Mutating a nanobody against a Bacillales DUF1292 protein

The target is a DUF1292 domain-containing protein from Bacillales.

Target sequence: MNETYRETSGLTEAFGPDLILEDERGHEEHYRVVTEMEIDQQHYAVLRLHGDPDEEAFLFRVVPDGDGFIVEDVEDDDEWERAAEVYRQIVCRH

Starting nanobody, numbered sequentially along the chain: QVQLVESGGGLVQAGDSLTLSCAASGRTISDYIMGWFRQHPGKEREFVASIFWDGITTYYADSVKGRFTISRDDVKNMVYLQMNSLKPEDTAVYYCAAKSTSYRDDYYILKAYWGQGTQVTVSS

All structures and changes in binding described here come from computation, and none has been checked by measurement.

What does Y108F do in the nanobody's CDR3? The starting design has no reliable pose, so Y108 has no known target partners.

Prediction: The mutation is computed to be unfavorable. Phenylalanine removes the tyrosine hydroxyl, but the pose remains uncertain and no contact explains the result.

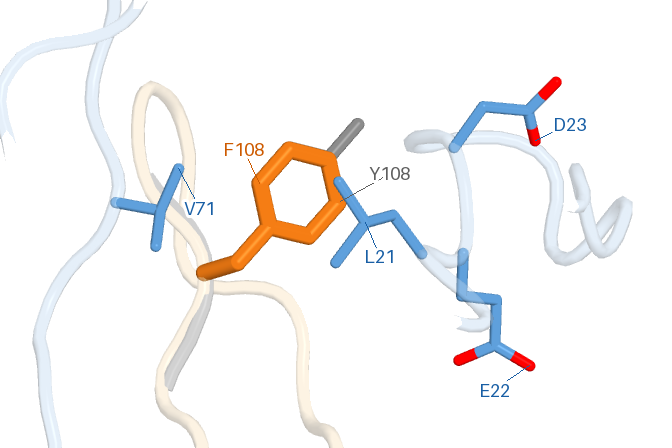
Y108F near target L21, E22, D23 and V71, with the old side chain in gray, the new one in orange and target residues in blue. Only one of the repeated predictions is pictured each time, with dashes for its possible hydrogen bonds; the text goes by what most predictions agree on, which may be fewer bonds.

How does S50A fare in CDR2? The contacts of the nanobody's S50 are likewise unknown.

Prediction: This candidate underperforms the starting design in silico. It also fails to settle on the target, leaving no structural explanation.

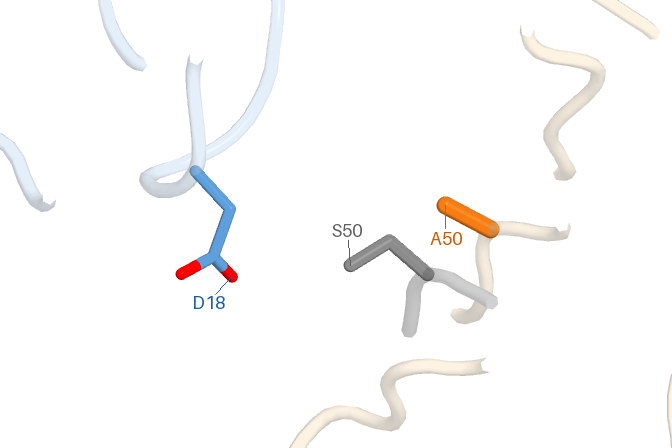
S50A beside target D18.

What about W53R, which replaces a CDR2 tryptophan that has no dependable placement against the target?

Prediction: Predicted affinity rises, and this candidate becomes the running best. The nanobody's R53 forms a salt bridge with target E28. The target is rich in acidic residues, and a positive charge that pairs with one probably helps fix the nanobody's orientation.

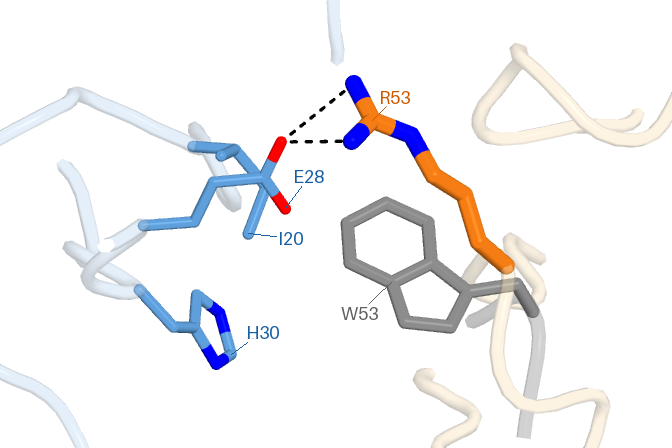
W53R with target I20, E28 and H30.

What happens with A112Y in CDR3? In the running best, the nanobody's A112 rests against target F15.

Prediction: The calculation disfavors it, and the pose becomes uncertain. Alanine's methyl group fits against the aromatic ring, whereas tyrosine may need more room than this spot offers.

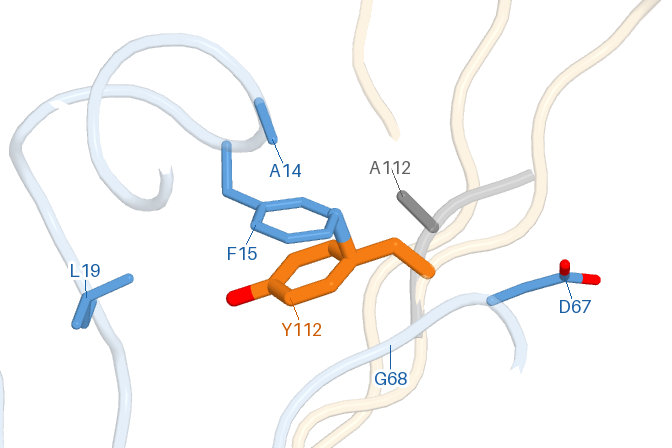
A112Y with target A14, F15, L19, D67 and G68.

How does Y59N compare? This CDR2 tyrosine lies against target D18, H30 and H50, and hydrogen bonds to both histidines.

Prediction: Predicted affinity is about the same, so the mutation is not kept. Asparagine gives up the histidines but touches and hydrogen bonds to target D18. Elsewhere, nanobody L110 meets target L19, and nanobody W114 meets target A14. One set of polar contacts seems able to stand in for another.

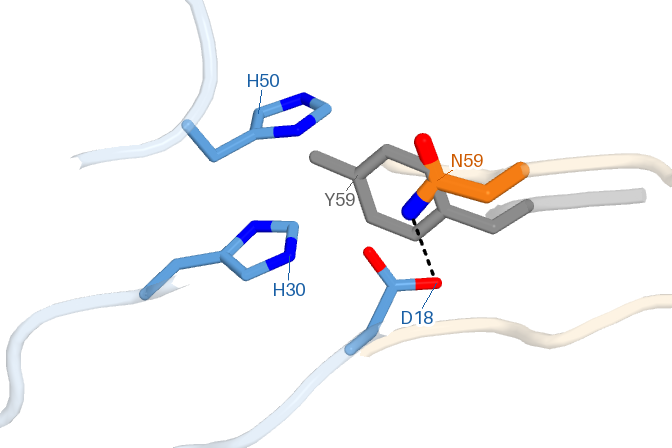
Y59N with target D18, H30 and H50.

What is the effect of L110D? This CDR3 leucine nestles against target F15, F69 and V71, and its backbone hydrogen bonds to that of F69.

Prediction: Predicted affinity falls, and no reliable pose remains. Aspartate would bring a negative charge into a nonpolar patch on an already acidic target, where shedding its surrounding water is probably costly.

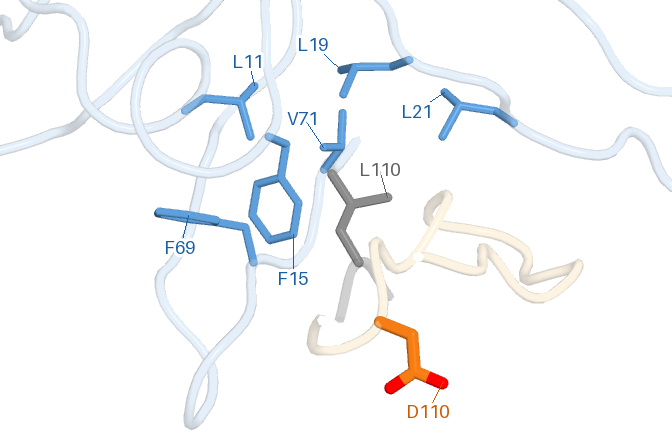
L110D with target L11, F15, L19, L21, F69 and V71.

What comes of Y103F, at a CDR3 tyrosine that only grazes target E22?

Prediction: The calculation finds little difference, and Y103 stays. Phenylalanine leans on target E24, while nanobody L110 and W114 again reach target L19 and A14. The hydroxyl appears to contribute little in this pose.

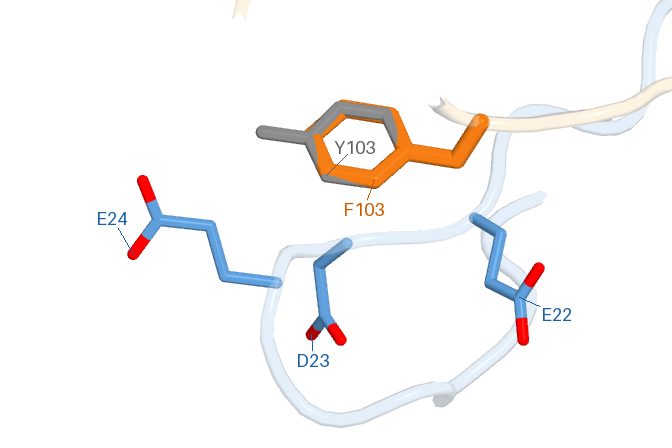
Y103F with target E22, D23 and E24.

How does K99H play out in CDR3? The nanobody's K99 lies against target F15 and hydrogen bonds to its backbone.

Prediction: Predicted affinity is much higher, and K99H joins W53R in the running best. Histidine keeps the contact with target F15 and hydrogen bonds to the backbone of A14 instead. The nanobody's framework also engages this target helix, with F37 on E13 and W114 on A14, although nanobody Y59 loses its hydrogen bond to target H50. A compact ring that can both pack and hydrogen bond may seat the helix better than a long, charged lysine.

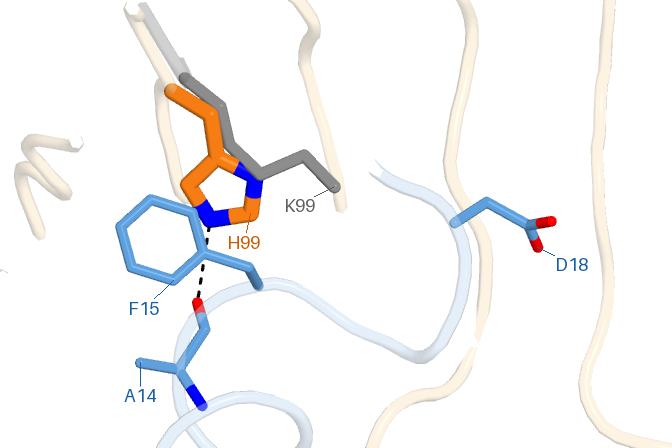
K99H with target A14, F15 and D18.

What does F52A do? This CDR2 phenylalanine presses on target I20 and H30.

Prediction: The calculation favors it, and it is carried into the running best. Alanine only brushes target I20, E28 and H30, but nanobody T57 now packs against target H30, and nanobody L110 against target L21. Nanobody T101 loses a hydrogen bond to the backbone of target I20. Removing the ring plausibly lets neighboring residues settle closer, which would outweigh the contacts given up.

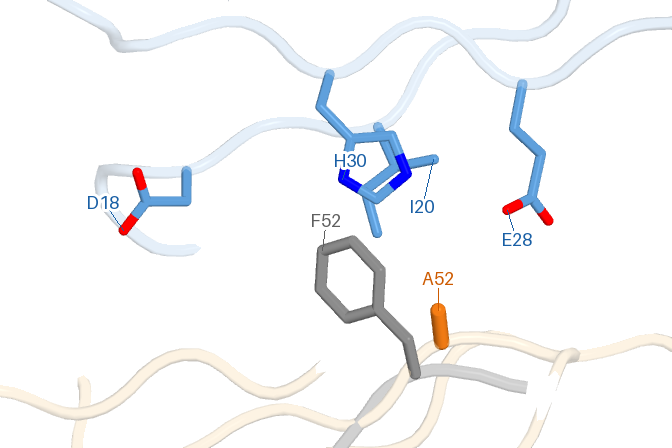
F52A with target D18, I20, E28 and H30.

What follows from the charge reversal K111E? This CDR3 lysine makes only glancing contact with target F15 and G68.

Prediction: Predicted affinity hardly moves, and K111 is retained. Glutamate just skims target F15, while nanobody Y59 picks up target H50 and nanobody T101 picks up target L21. Charge probably matters little at such a loosely engaged position, even against an acidic target.

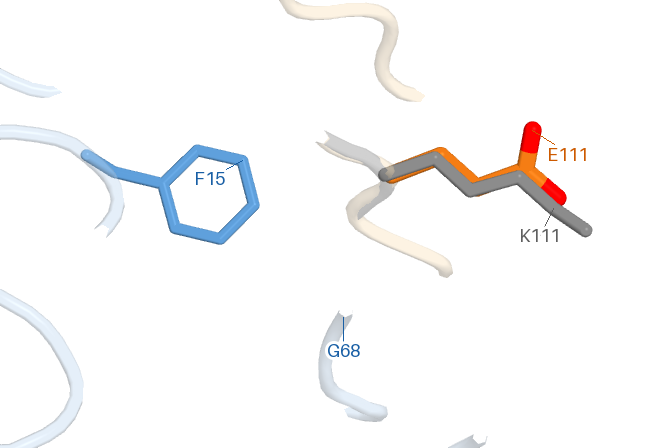
K111E with target F15 and G68.

How does I33V fare in CDR1, where the nanobody's isoleucine sits against target I20?

Prediction: It is computed to be roughly neutral and is not adopted. Valine still reaches target I20, and nanobody Y59 and T101 gain the same contacts as in the previous candidate. Either branched, nonpolar side chain seems sufficient.

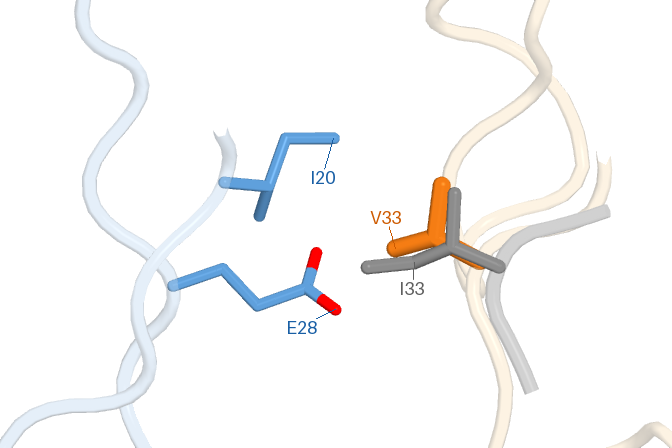
I33V with target I20 and E28.

What about S100T, at a CDR3 serine with no consistent target contact?

Prediction: The candidate ties with the running best in silico and is set aside. Threonine finds no steady partner either, though its neighbor T101 touches target L21. The added methyl group apparently has nothing on the target to act on.

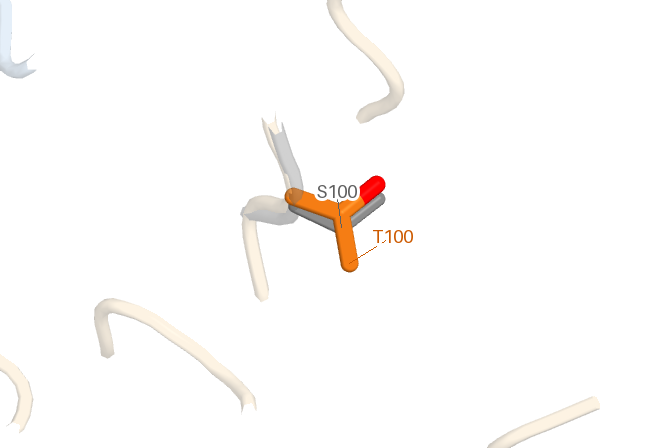
S100T, with no target residue close enough to be drawn.

What changes with Y107I? This CDR3 tyrosine lies across target I70 and E72.

Prediction: Predicted affinity is essentially unchanged, so Y107 remains. Isoleucine covers the same target residues, nanobody Y108 gains contact with target V71, and nanobody D106 is no longer near the like-charged target E75. In this pose, nonpolar packing seems to serve without an aromatic ring.

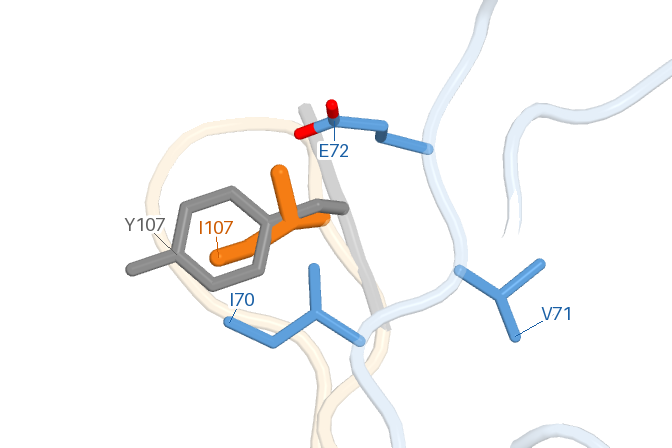
Y107I with target I70, V71 and E72.

How does L110W compare? The nanobody's L110 now contacts target F15, L19, L21 and V71, and still shares a backbone hydrogen bond with F69.

Prediction: Predicted affinity falls sharply, and the candidate has no dependable pose. Tryptophan is hydrophobic, but its rigid double ring is probably too large to fit here without displacing the loop.

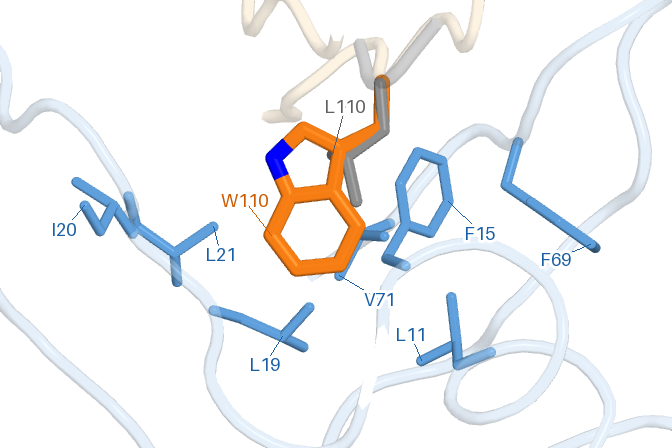
L110W with target L11, F15, L19, I20, L21, F69 and V71.

And what of L110G, which removes that same leucine side chain from target F15, L19, L21 and V71?

Prediction: It outperforms the running best in silico and takes its place. Glycine only lightly touches target F15 and G68, and the position loses its backbone bond to F69. Nanobody Y59, T101 and D106 gain contacts with target H50, E22 and I70, respectively. Nanobody F37 and E44 leave target E13, and nanobody H99 loses its hydrogen bond to target A14.

These scattered changes suggest that flexible glycine lets CDR3 resettle. That reading fits all the variants at position 110: the leucine's packing is dispensable, while added charge or bulk appears to disturb the loop's fit.

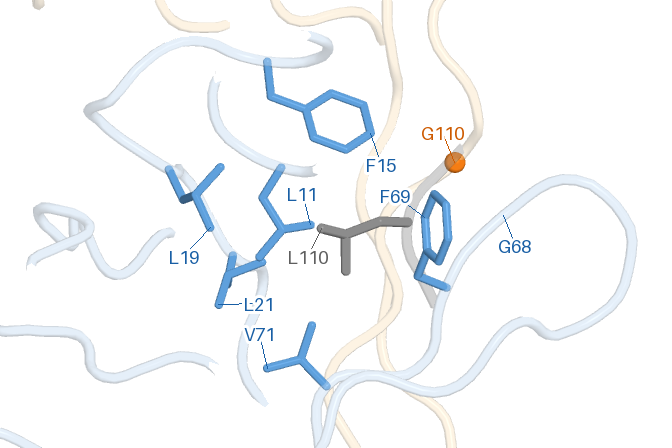
L110G with target L11, F15, L19, L21, G68, F69 and V71.

What does I109N do next door? In the running best, the nanobody's I109 packs against target F15, L21 and F69, and its backbone hydrogen bonds to that of F69.

Prediction: The calculation strongly disfavors it, and the pose becomes unreliable. Isoleucine now covers part of the nonpolar patch that L110 once touched. Asparagine's polar amide is likely a poor match for that surface, and may unsettle the backbone pairing too.

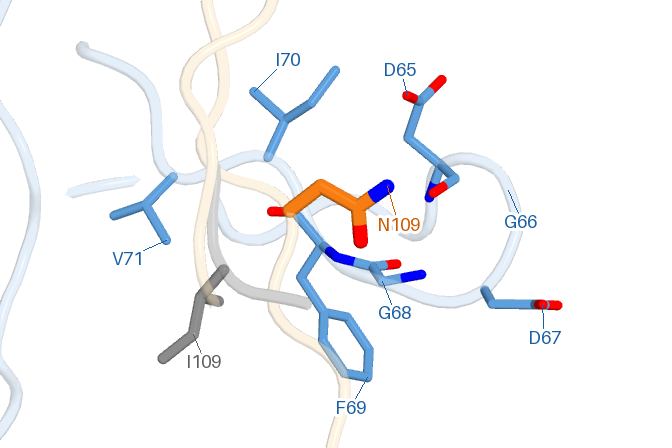
I109N laid onto the earlier design's pose, with target D65, G66, D67, G68, F69, I70 and V71.

The best design overall carries F52A+W53R+K99H+L110G. Its predicted affinity is much higher than that of the start, and its interface is modelled with confidence.

Final nanobody: QVQLVESGGGLVQAGDSLTLSCAASGRTISDYIMGWFRQHPGKEREFVASIARDGITTYYADSVKGRFTISRDDVKNMVYLQMNSLKPEDTAVYYCAAHSTSYRDDYYIGKAYWGQGTQVTVSS

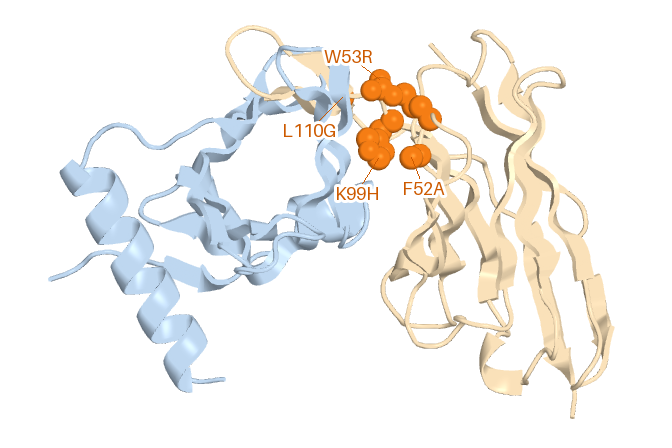
The whole final complex, with the target in pale blue, the nanobody in pale orange and the side chains that differ from the start as orange spheres.

The predictions favor a binder that covers the target's nonpolar patch at F15, L21 and F69 with a hydrophobic side chain such as I109, with compact H99 and small A112 also against F15. Nanobody I109 and Y107 pair their backbones with target F69 and V71. In the final pose, Y107 also packs against target L21, F60 and V71 and hydrogen bonds to E29 and Y31, a role in which no substitution was tested. Framework F37, F47 and W114 cover the target from A14 to P17.

On the polar side, the predictions favor a positive residue at nanobody position 53, where arginine ends up forming salt bridges with target E22 and E28. They also favor leaving room, with alanine at 52 and glycine at 110. Nanobody positions 33, 59, 100, 103 and 111 tolerate the substitutions tried. The changes to avoid, by these calculations, are a polar side chain at 109, a negative charge at 110, and a large aromatic ring at 110 or 112.